The target is DNA-directed RNA polymerase subunit Rpo11.

Target sequence: MEMDILKDSKEEIEVEMESLTLVEILRVYLNKDSAVTFAAWKREHPTKKPILAVKTKGKSAKKALSDAVDAITKDLNKIEDDFKKLK

Starting antibody Fv, numbered sequentially along each chain: VH: EVQLVQSGAEVKKPGESLKISCKGSGYISPNDWDAWVRQMPGKGLEWMGMINIVASDIRYSPSFQGQVTISADKSITTAYLQWSSLKASDTAMYYCAREQHRGDILSIYWGQGTLVTVSS VL: DIVMTQTPLSSPVTLGQPASISCRSSQSDGGWQEDIFVSWLQQRPGQPPRLLIYKTSNRFSGVPDRFSGSGAGTDFTLKISRVEAEDVGVYYCMQIQKDSDTFGGGTKVEIK

Backbone model:
Amino acid sequence: MEMDILKDSKEEIEVEMESLTLVEILRVYLNKDSAVTFAAWKREHPTKKPILAVKTKGKSAKKALSDAVDAITKDLNKIEDDFKKLK
Amino acid sequence: EVQLVQSGAEVKKPGESLKISCKGSGYISPNDWDAWVRQMPGKGLEWMGMINIVASDIRYSPSFQGQVTISADKSITTAYLQWSSLKASDTAMYYCAREQHRGDILSIYWGQGTLVTVSS
Amino acid sequence: DIVMTQTPLSSPVTLGQPASISCRSSQSDGGWQEDIFVSWLQQRPGQPPRLLIYKTSNRFSGVPDRFSGSGAGTDFTLKISRVEAEDVGVYYCMQIQKDSDTFGGGTKVEIK
Repeated sequence: MEMDILKDSKEEIEVEMESLTLVEILRVYLNKDSAVTFAAWKREHPTKKPILAVKTKGKSAKKALSDAVDAITKDLNKIEDDFKKLK
Repeated sequence: EVQLVQSGAEVKKPGESLKISCKGSGYISPNDWDAWVRQMPGKGLEWMGMINIVASDIRYSPSFQGQVTISADKSITTAYLQWSSLKASDTAMYYCAREQHRGDILSIYWGQGTLVTVSS
Repeated sequence: DIVMTQTPLSSPVTLGQPASISCRSSQSDGGWQEDIFVSWLQQRPGQPPRLLIYKTSNRFSGVPDRFSGSGAGTDFTLKISRVEAEDVGVYYCMQIQKDSDTFGGGTKVEIK
């Protein structure tokens, strides 16, 4: 998985990513965080990589991304545990 | 809990200067922003600007840029709103508000307001 | 640069009846896949505002469950399921951005 950082400041990050699925999951989780004022992606053309943009107020954009990844991982671990109960 | 206590009501004449204050209780963090909000008599809320007291980062509404000065004294966790030359049209209630962003929760705490009356 | 437009400007309501307040953001999507969120404030007569709803649908601590928020895209709604006398006041929607906050023009709720 590749990630190209296009903009990197304390309260704003733009990143180009390979996977639209991962970008959409990140957008959903980022938007749960009260410190995230803008989390969105766009793709200029269906053949181009999506660009994820994050703006924050109250924490750094890097911290918000890290927190979103942690939240995703936690939910995936819970899903895995729930599947074990089915067996 | 956060309590914001604002300075008392002011009666001023046009051309006079004024500095009003908003002192916050409790812990203040780099994630906290204190906003100043104007409410003219019988009117709605207008965002004037905000300050991050810890970072000394100040942002203004374009409508108020150059019209007021926002500042703070970090040592007493106090934000200020200041006019160099008051106008009758500055007559309004002025609120401070603290925005706290903690996880999924947004908290906004409001001061009691400072009534500023400017009359000739 | 955004404008928050509230309707109605005034909402006279019989005690015990529902009230519904609308807010529309002028924020352009600019081709972005995004979600827009608003907060709702209540200002009772002679009092400072207080937070009711944040991020469109979350009730702030201590806010009665008769208040609910919803919305999608640029259109948002605050509902009061059964208006009580203490609900009289002006309600504002609010959008928080990185460098600014923007308020709607307000909606007055009063008992008729």

All structures here are computer models, and every effect on binding is predicted from them rather than measured.

## Step 1: Two acids in CDR-L1

Light E34K/D35Y gives a large predicted loss of binding against the starting design, which serves as the template until a variant improves on it. Light E34 lies against target F38, and light D35 forms a salt bridge with target R27. Replacing both acids removes that charge pair and adds a lysine near the arginine, a plausible cause, although the variant cannot be placed reliably on the target.

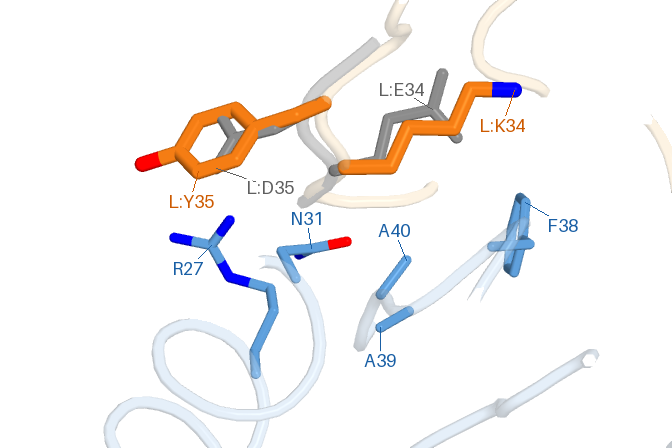
Light E34K/D35Y near target R27 and F38, with old side chains in gray, new ones in orange and target residues in blue. Here and below, any dashes link polar atoms that lie close in one sampled model; a bond that most other predictions lack is treated as absent in the text.

## Step 2: An arginine and a tryptophan

Heavy R59H with light W32D is predicted to weaken binding greatly. In the template, heavy R59 pairs with target E11, while light W32 covers target F38, A40, W41, K42 and A53. The new contacts are uncertain, but a mostly neutral histidine and a small, charged aspartate seem poor substitutes in those roles.

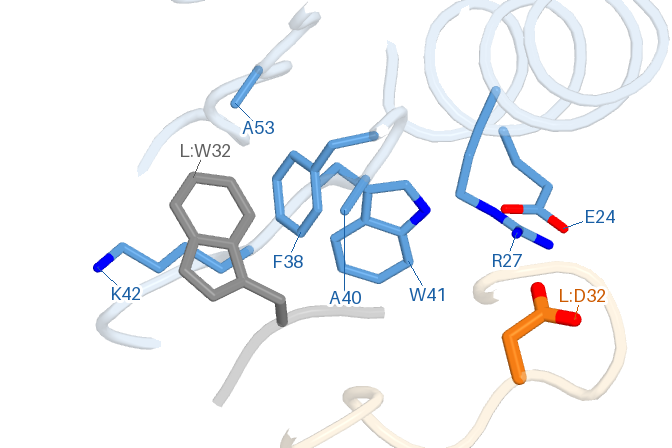
Light W32D, overlaid on the template's pose, near target F38, W41 and K42.

## Step 3: Two heavy-chain loops

Predicted affinity is far lower for heavy N31D/R102L. Heavy N31 rests on target G58, and heavy R102 only grazes target S34. The variant has no dependable binding geometry, and these modest contacts do not explain so large an effect.

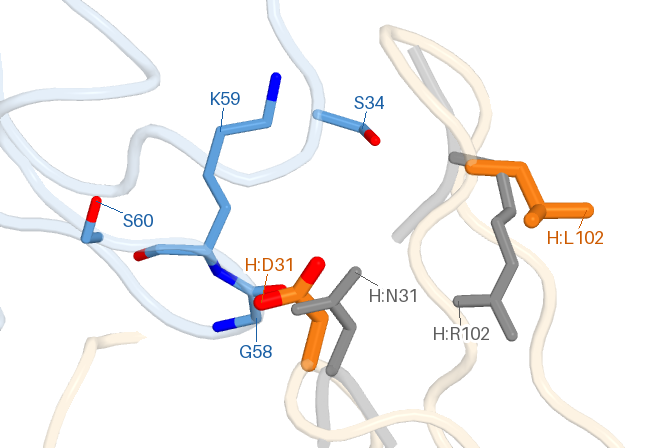
Heavy N31D/R102L, overlaid on the template's pose, near target S34 and G58.

## Step 4: A glycine and a phenylalanine

Heavy G103L with light F37M is predicted to destabilize the complex severely. The backbone of heavy G103 hydrogen-bonds to target S34, and light F37 lies against target N31. Leucine may distort a turn that glycine allows, or methionine may fit less well than a flat ring; the model is too uncertain to say.

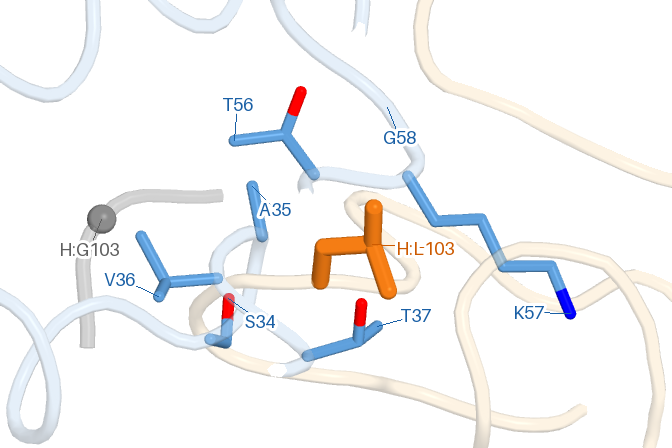
Heavy G103L, overlaid on the template's pose, near target S34 and A35.

## Step 5: An aspartate and a tryptophan

A large predicted loss follows heavy D104W with light W32M. Heavy D104 originally touches target K32, and neither new side chain can be located with confidence. Methionine keeps light position 32 hydrophobic, but probably cannot cover the target strands as the broad indole does.

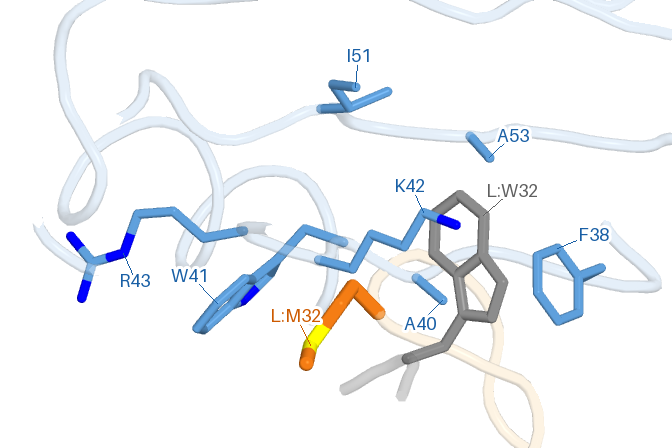
Light W32M, overlaid on the template's pose, near target F38, A40 and W41.

## Step 6: Two hydrophobic side chains

Light F37H/I96L is predicted to weaken binding sharply. The original residues meet target N31 and K57, respectively, and the variant finds no convincing fit. Both mutations roughly preserve size, so ring polarity or side-chain branching may matter.

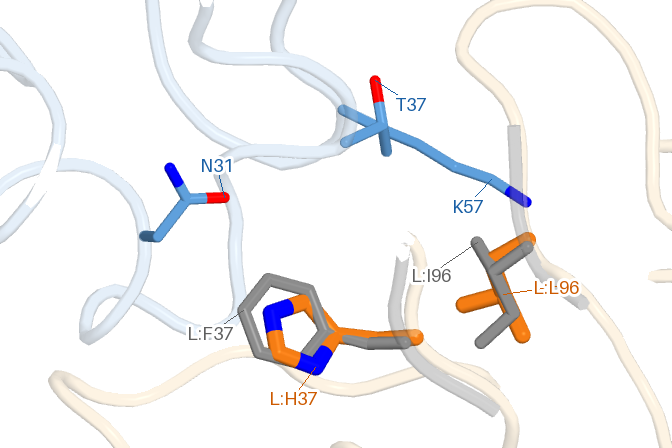
Light F37H/I96L near target N31, T37 and K57.

## Step 7: Two positions in CDR-L1

With light G31E/E34P, predicted affinity is much lower. Light G31 skims target W41 and K42, and light E34 contacts target F38; the variant's contacts are unresolved. Losing glycine and adding proline both restrict the backbone, which could reshape the loop carrying light W32.

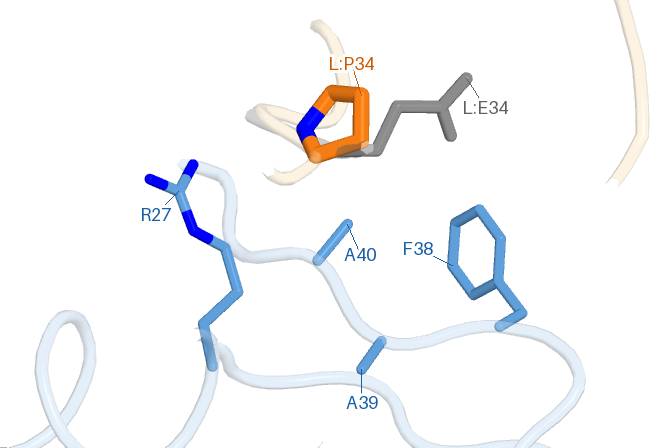
Light E34P near target F38, A39 and A40.

## Step 8: CDR-L1 and CDR-L3

Light F37W/K98Y brings a large predicted loss. In the template, light F37 meets target N31 and light K98 lies along target E11 and K55. No trustworthy arrangement emerges, but crowding by tryptophan or removal of a positive charge near target E11 could contribute.

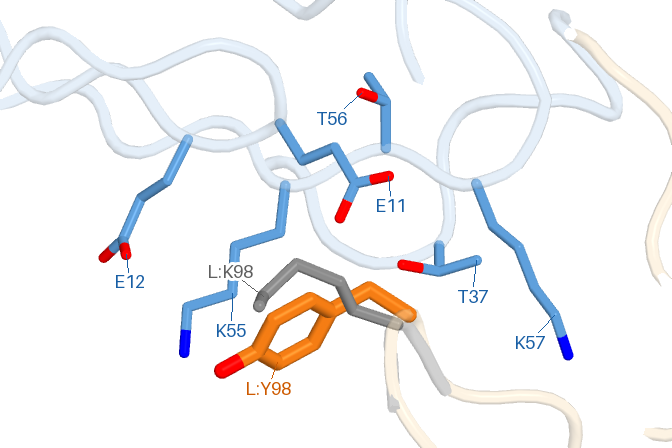
Light K98Y near target E11 and K55.

## Step 9: A glutamine and an aspartate

Light Q27F/D101Q is predicted to weaken binding. Light F27 settles against target F38, which the glutamine hardly reached. Light Q101, however, only brushes target K57, where the aspartate formed a salt bridge. The added packing apparently does not repay the lost charge pair.

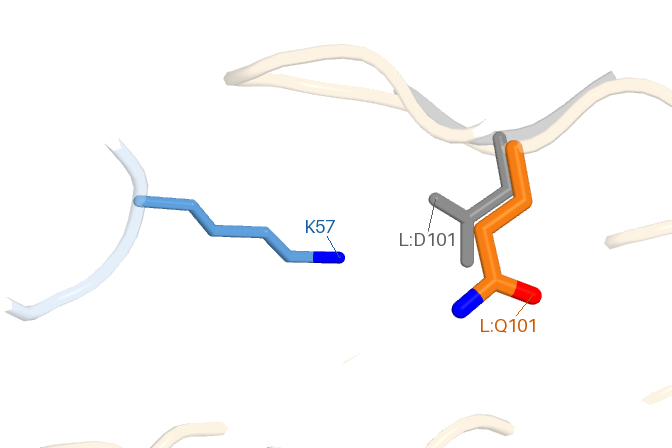
Light D101Q beside target K57.

## Step 10: An acid on each chain

Heavy E99T with light D35L is predicted to destabilize the complex greatly. The original acids form salt bridges with target K57 and R27, respectively. Neutral replacements can sustain neither, which may be why the variant lacks a well-defined position on the target.

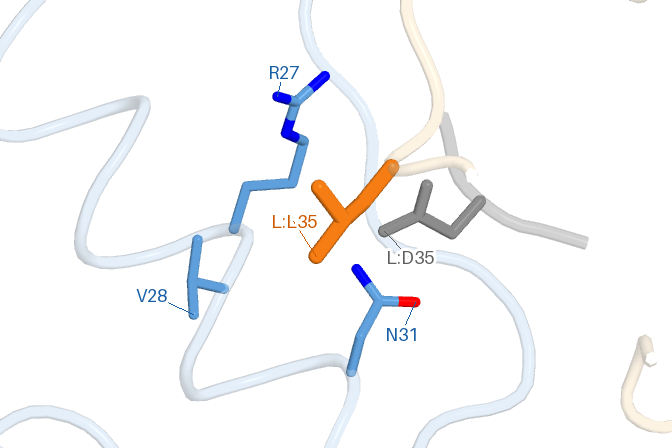
Light D35L near target R27, V28 and N31.

## Step 11: Aromatic rings in CDR-L1

Predicted affinity falls steeply with light Q33Y/D35W. Light Q33 touches target R27 and W41 and shares a backbone hydrogen bond with the latter. The new rings cannot be placed reliably, but they may crowd this spot while depriving target R27 of its acidic partner.

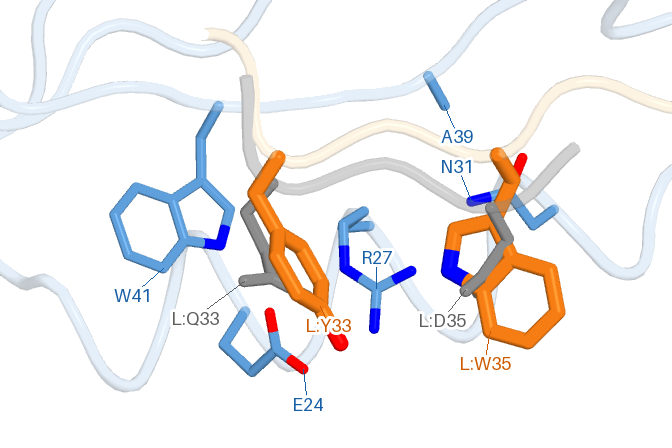
Light Q33Y/D35W near target R27, N31 and W41.

## Step 12: Acids in CDR-H3 and CDR-L1

Heavy R102D with light G31E gives a predicted gain, and this variant becomes the template. Light E31 lies against target K42 and forms a salt bridge that glycine could not offer. Heavy D102 hydrogen-bonds through its backbone to target S34, which the arginine scarcely touched. Light K55 also shifts a hydrogen bond from the backbone of target D33 to that of K32.

Either mutation could supply the gain. Because light G31E also appears in step 7, light E34P now looks the likelier cause of that loss.

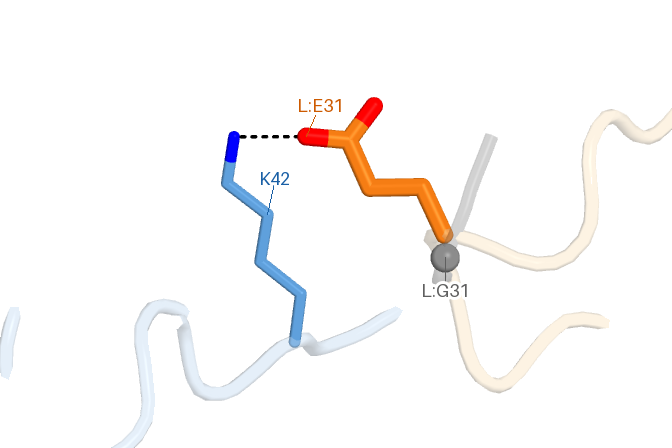
Light G31E beside target K42.

## Step 13: Aromatic rings on both chains

Heavy D104Y with light E34F is predicted to strengthen binding, and both mutations join the template. Heavy Y104 keeps the contact with target K32, extends to D33 and makes a backbone hydrogen bond to S34. Light F34 covers target A40 as well as F38.

Nearby, heavy H101 gains hydrogen bonds to target S34 and the backbones of A35 and K57. Heavy G103 loses its bonds to target S34, and light Q33 leaves target R27. Broader packing and rearranged hydrogen bonds probably outweigh these losses, though neither mutation is tested alone.

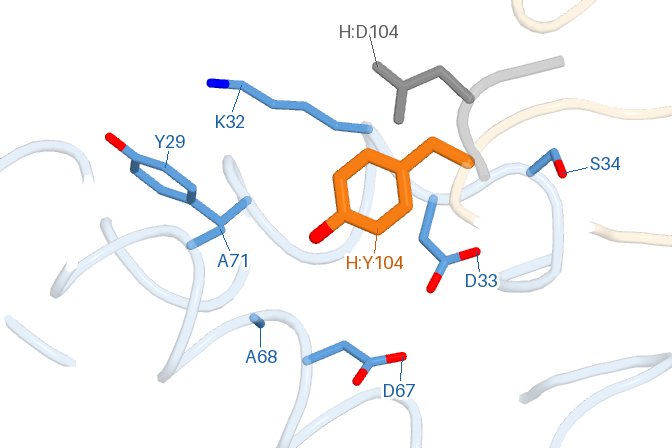
Heavy D104Y near target K32, D33 and S34.

## Step 14: A histidine and an aspartate

Heavy H101P with light D35Y produces a large predicted loss against the new template. Heavy H101 hydrogen-bonds to target S34, A35 and K57, whereas proline has no donor to offer. Tyrosine also cannot preserve the salt bridge from light D35 to target R27. Either change might explain why no reliable complex is found.

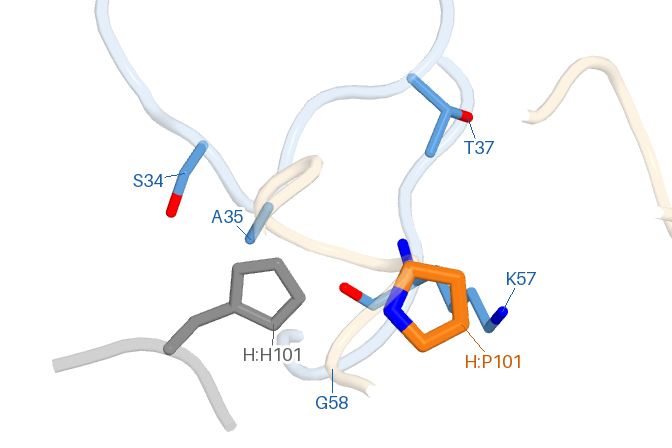
Heavy H101P, overlaid on the template's pose, near target S34, A35 and K57.

## Step 15: CDR-H2 and CDR-L2

For heavy M50S with light K55H, predicted affinity is far lower. Heavy S50 hardly reaches target K57, against which the methionine rested. Light K55 bonded to the backbones of target N31, D33 and V36, but histidine retains only the N31 bond.

Heavy H101 and Y104 also lose contacts at target S34 and A35, and heavy D57 approaches the like-charged target E11. New hydrogen bonds to target G58 and T37 apparently cannot compensate, suggesting that side-chain reach matters at one or both mutated sites.

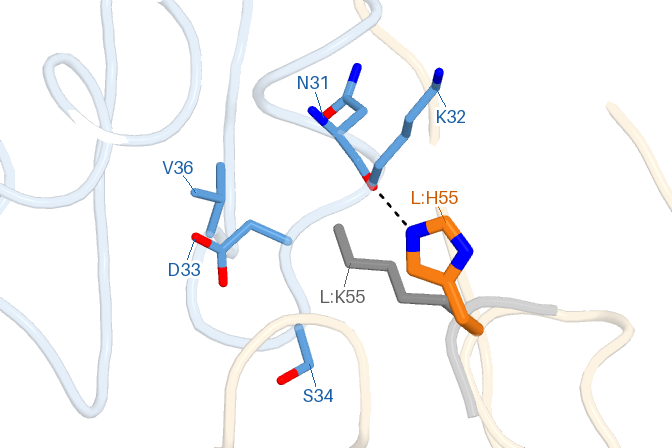
Light K55H near target N31, D33 and V36.

## Step 16: Two amides in the light chain

Light W32Q/K55N is predicted to weaken binding greatly. In this template, light W32 reaches target E14 and I51 in addition to its earlier partners. The variant's placement is uncertain, but glutamine probably lacks the surface to cover that patch, and asparagine the length to reproduce the lysine's hydrogen bonds.

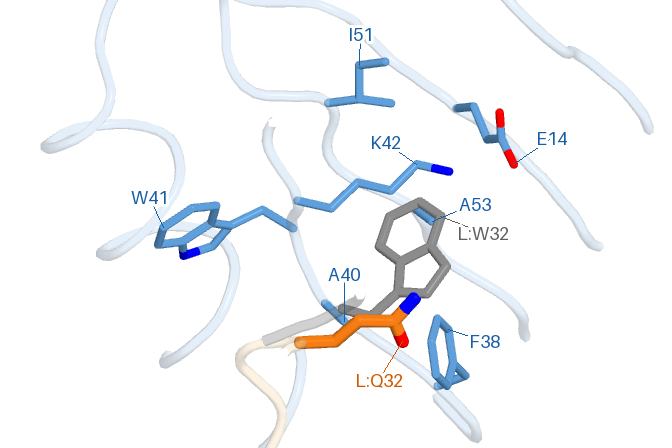
Light W32Q near target E14, F38, W41 and I51.

## Step 17: A tryptophan and a lysine

Light W32D/K98Y is predicted to destabilize the complex severely. Light D32 touches target W41 and K42 and bonds to the backbones of W41 and R43, but gives up E14, F38, A40, I51 and A53. Light Y98 keeps the lysine's contacts with target E11 and K55, while heavy H101 loses hydrogen bonds to target S34, A35 and K57. The missing tryptophan surface seems the likeliest cause, although it is not isolated.

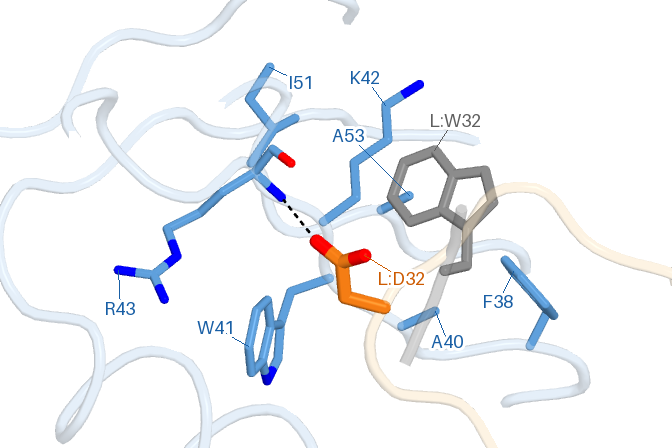
Light W32D near target F38, W41, K42 and R43.

## The resulting design

The best design is the template from step 13, carrying heavy R102D/D104Y and light G31E/E34F. Its predicted affinity is far higher than that of the start, and its interface is modelled with confidence.

Final sequence: VH: EVQLVQSGAEVKKPGESLKISCKGSGYISPNDWDAWVRQMPGKGLEWMGMINIVASDIRYSPSFQGQVTISADKSITTAYLQWSSLKASDTAMYYCAREQHDGYILSIYWGQGTLVTVSS VL: DIVMTQTPLSSPVTLGQPASISCRSSQSDGEWQFDIFVSWLQQRPGQPPRLLIYKTSNRFSGVPDRFSGSGAGTDFTLKISRVEAEDVGVYYCMQIQKDSDTFGGGTKVEIK

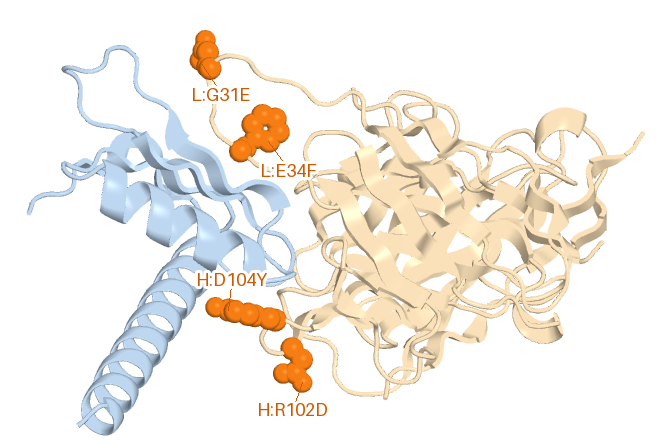
The final complex, with the target in pale blue, the binder in pale orange and side chains that differ from the start as orange spheres.

The predictions favor aromatic cover for the target strand around F38 and A40, supplied by light W32 and F34, with light Q33 bonding to the backbone of target W41. They also favor complementary charges: light E31 for target K42, light D35 for target R27, heavy E99 and light D101 for target K57, and heavy R59 for target E11. The target segment from N31 to V36 suits hydrogen-bond donors with sufficient reach, namely heavy H101 and light K55, flanked by the rings of heavy Y104 and light F37.

Because mutations come in pairs, lessons about single positions remain inferences. Within that limit, the predictions argue against shrinking light W32, removing the acids that face target R27 and K57, shortening light K55, replacing light F37, or introducing proline at heavy 101 or light 34.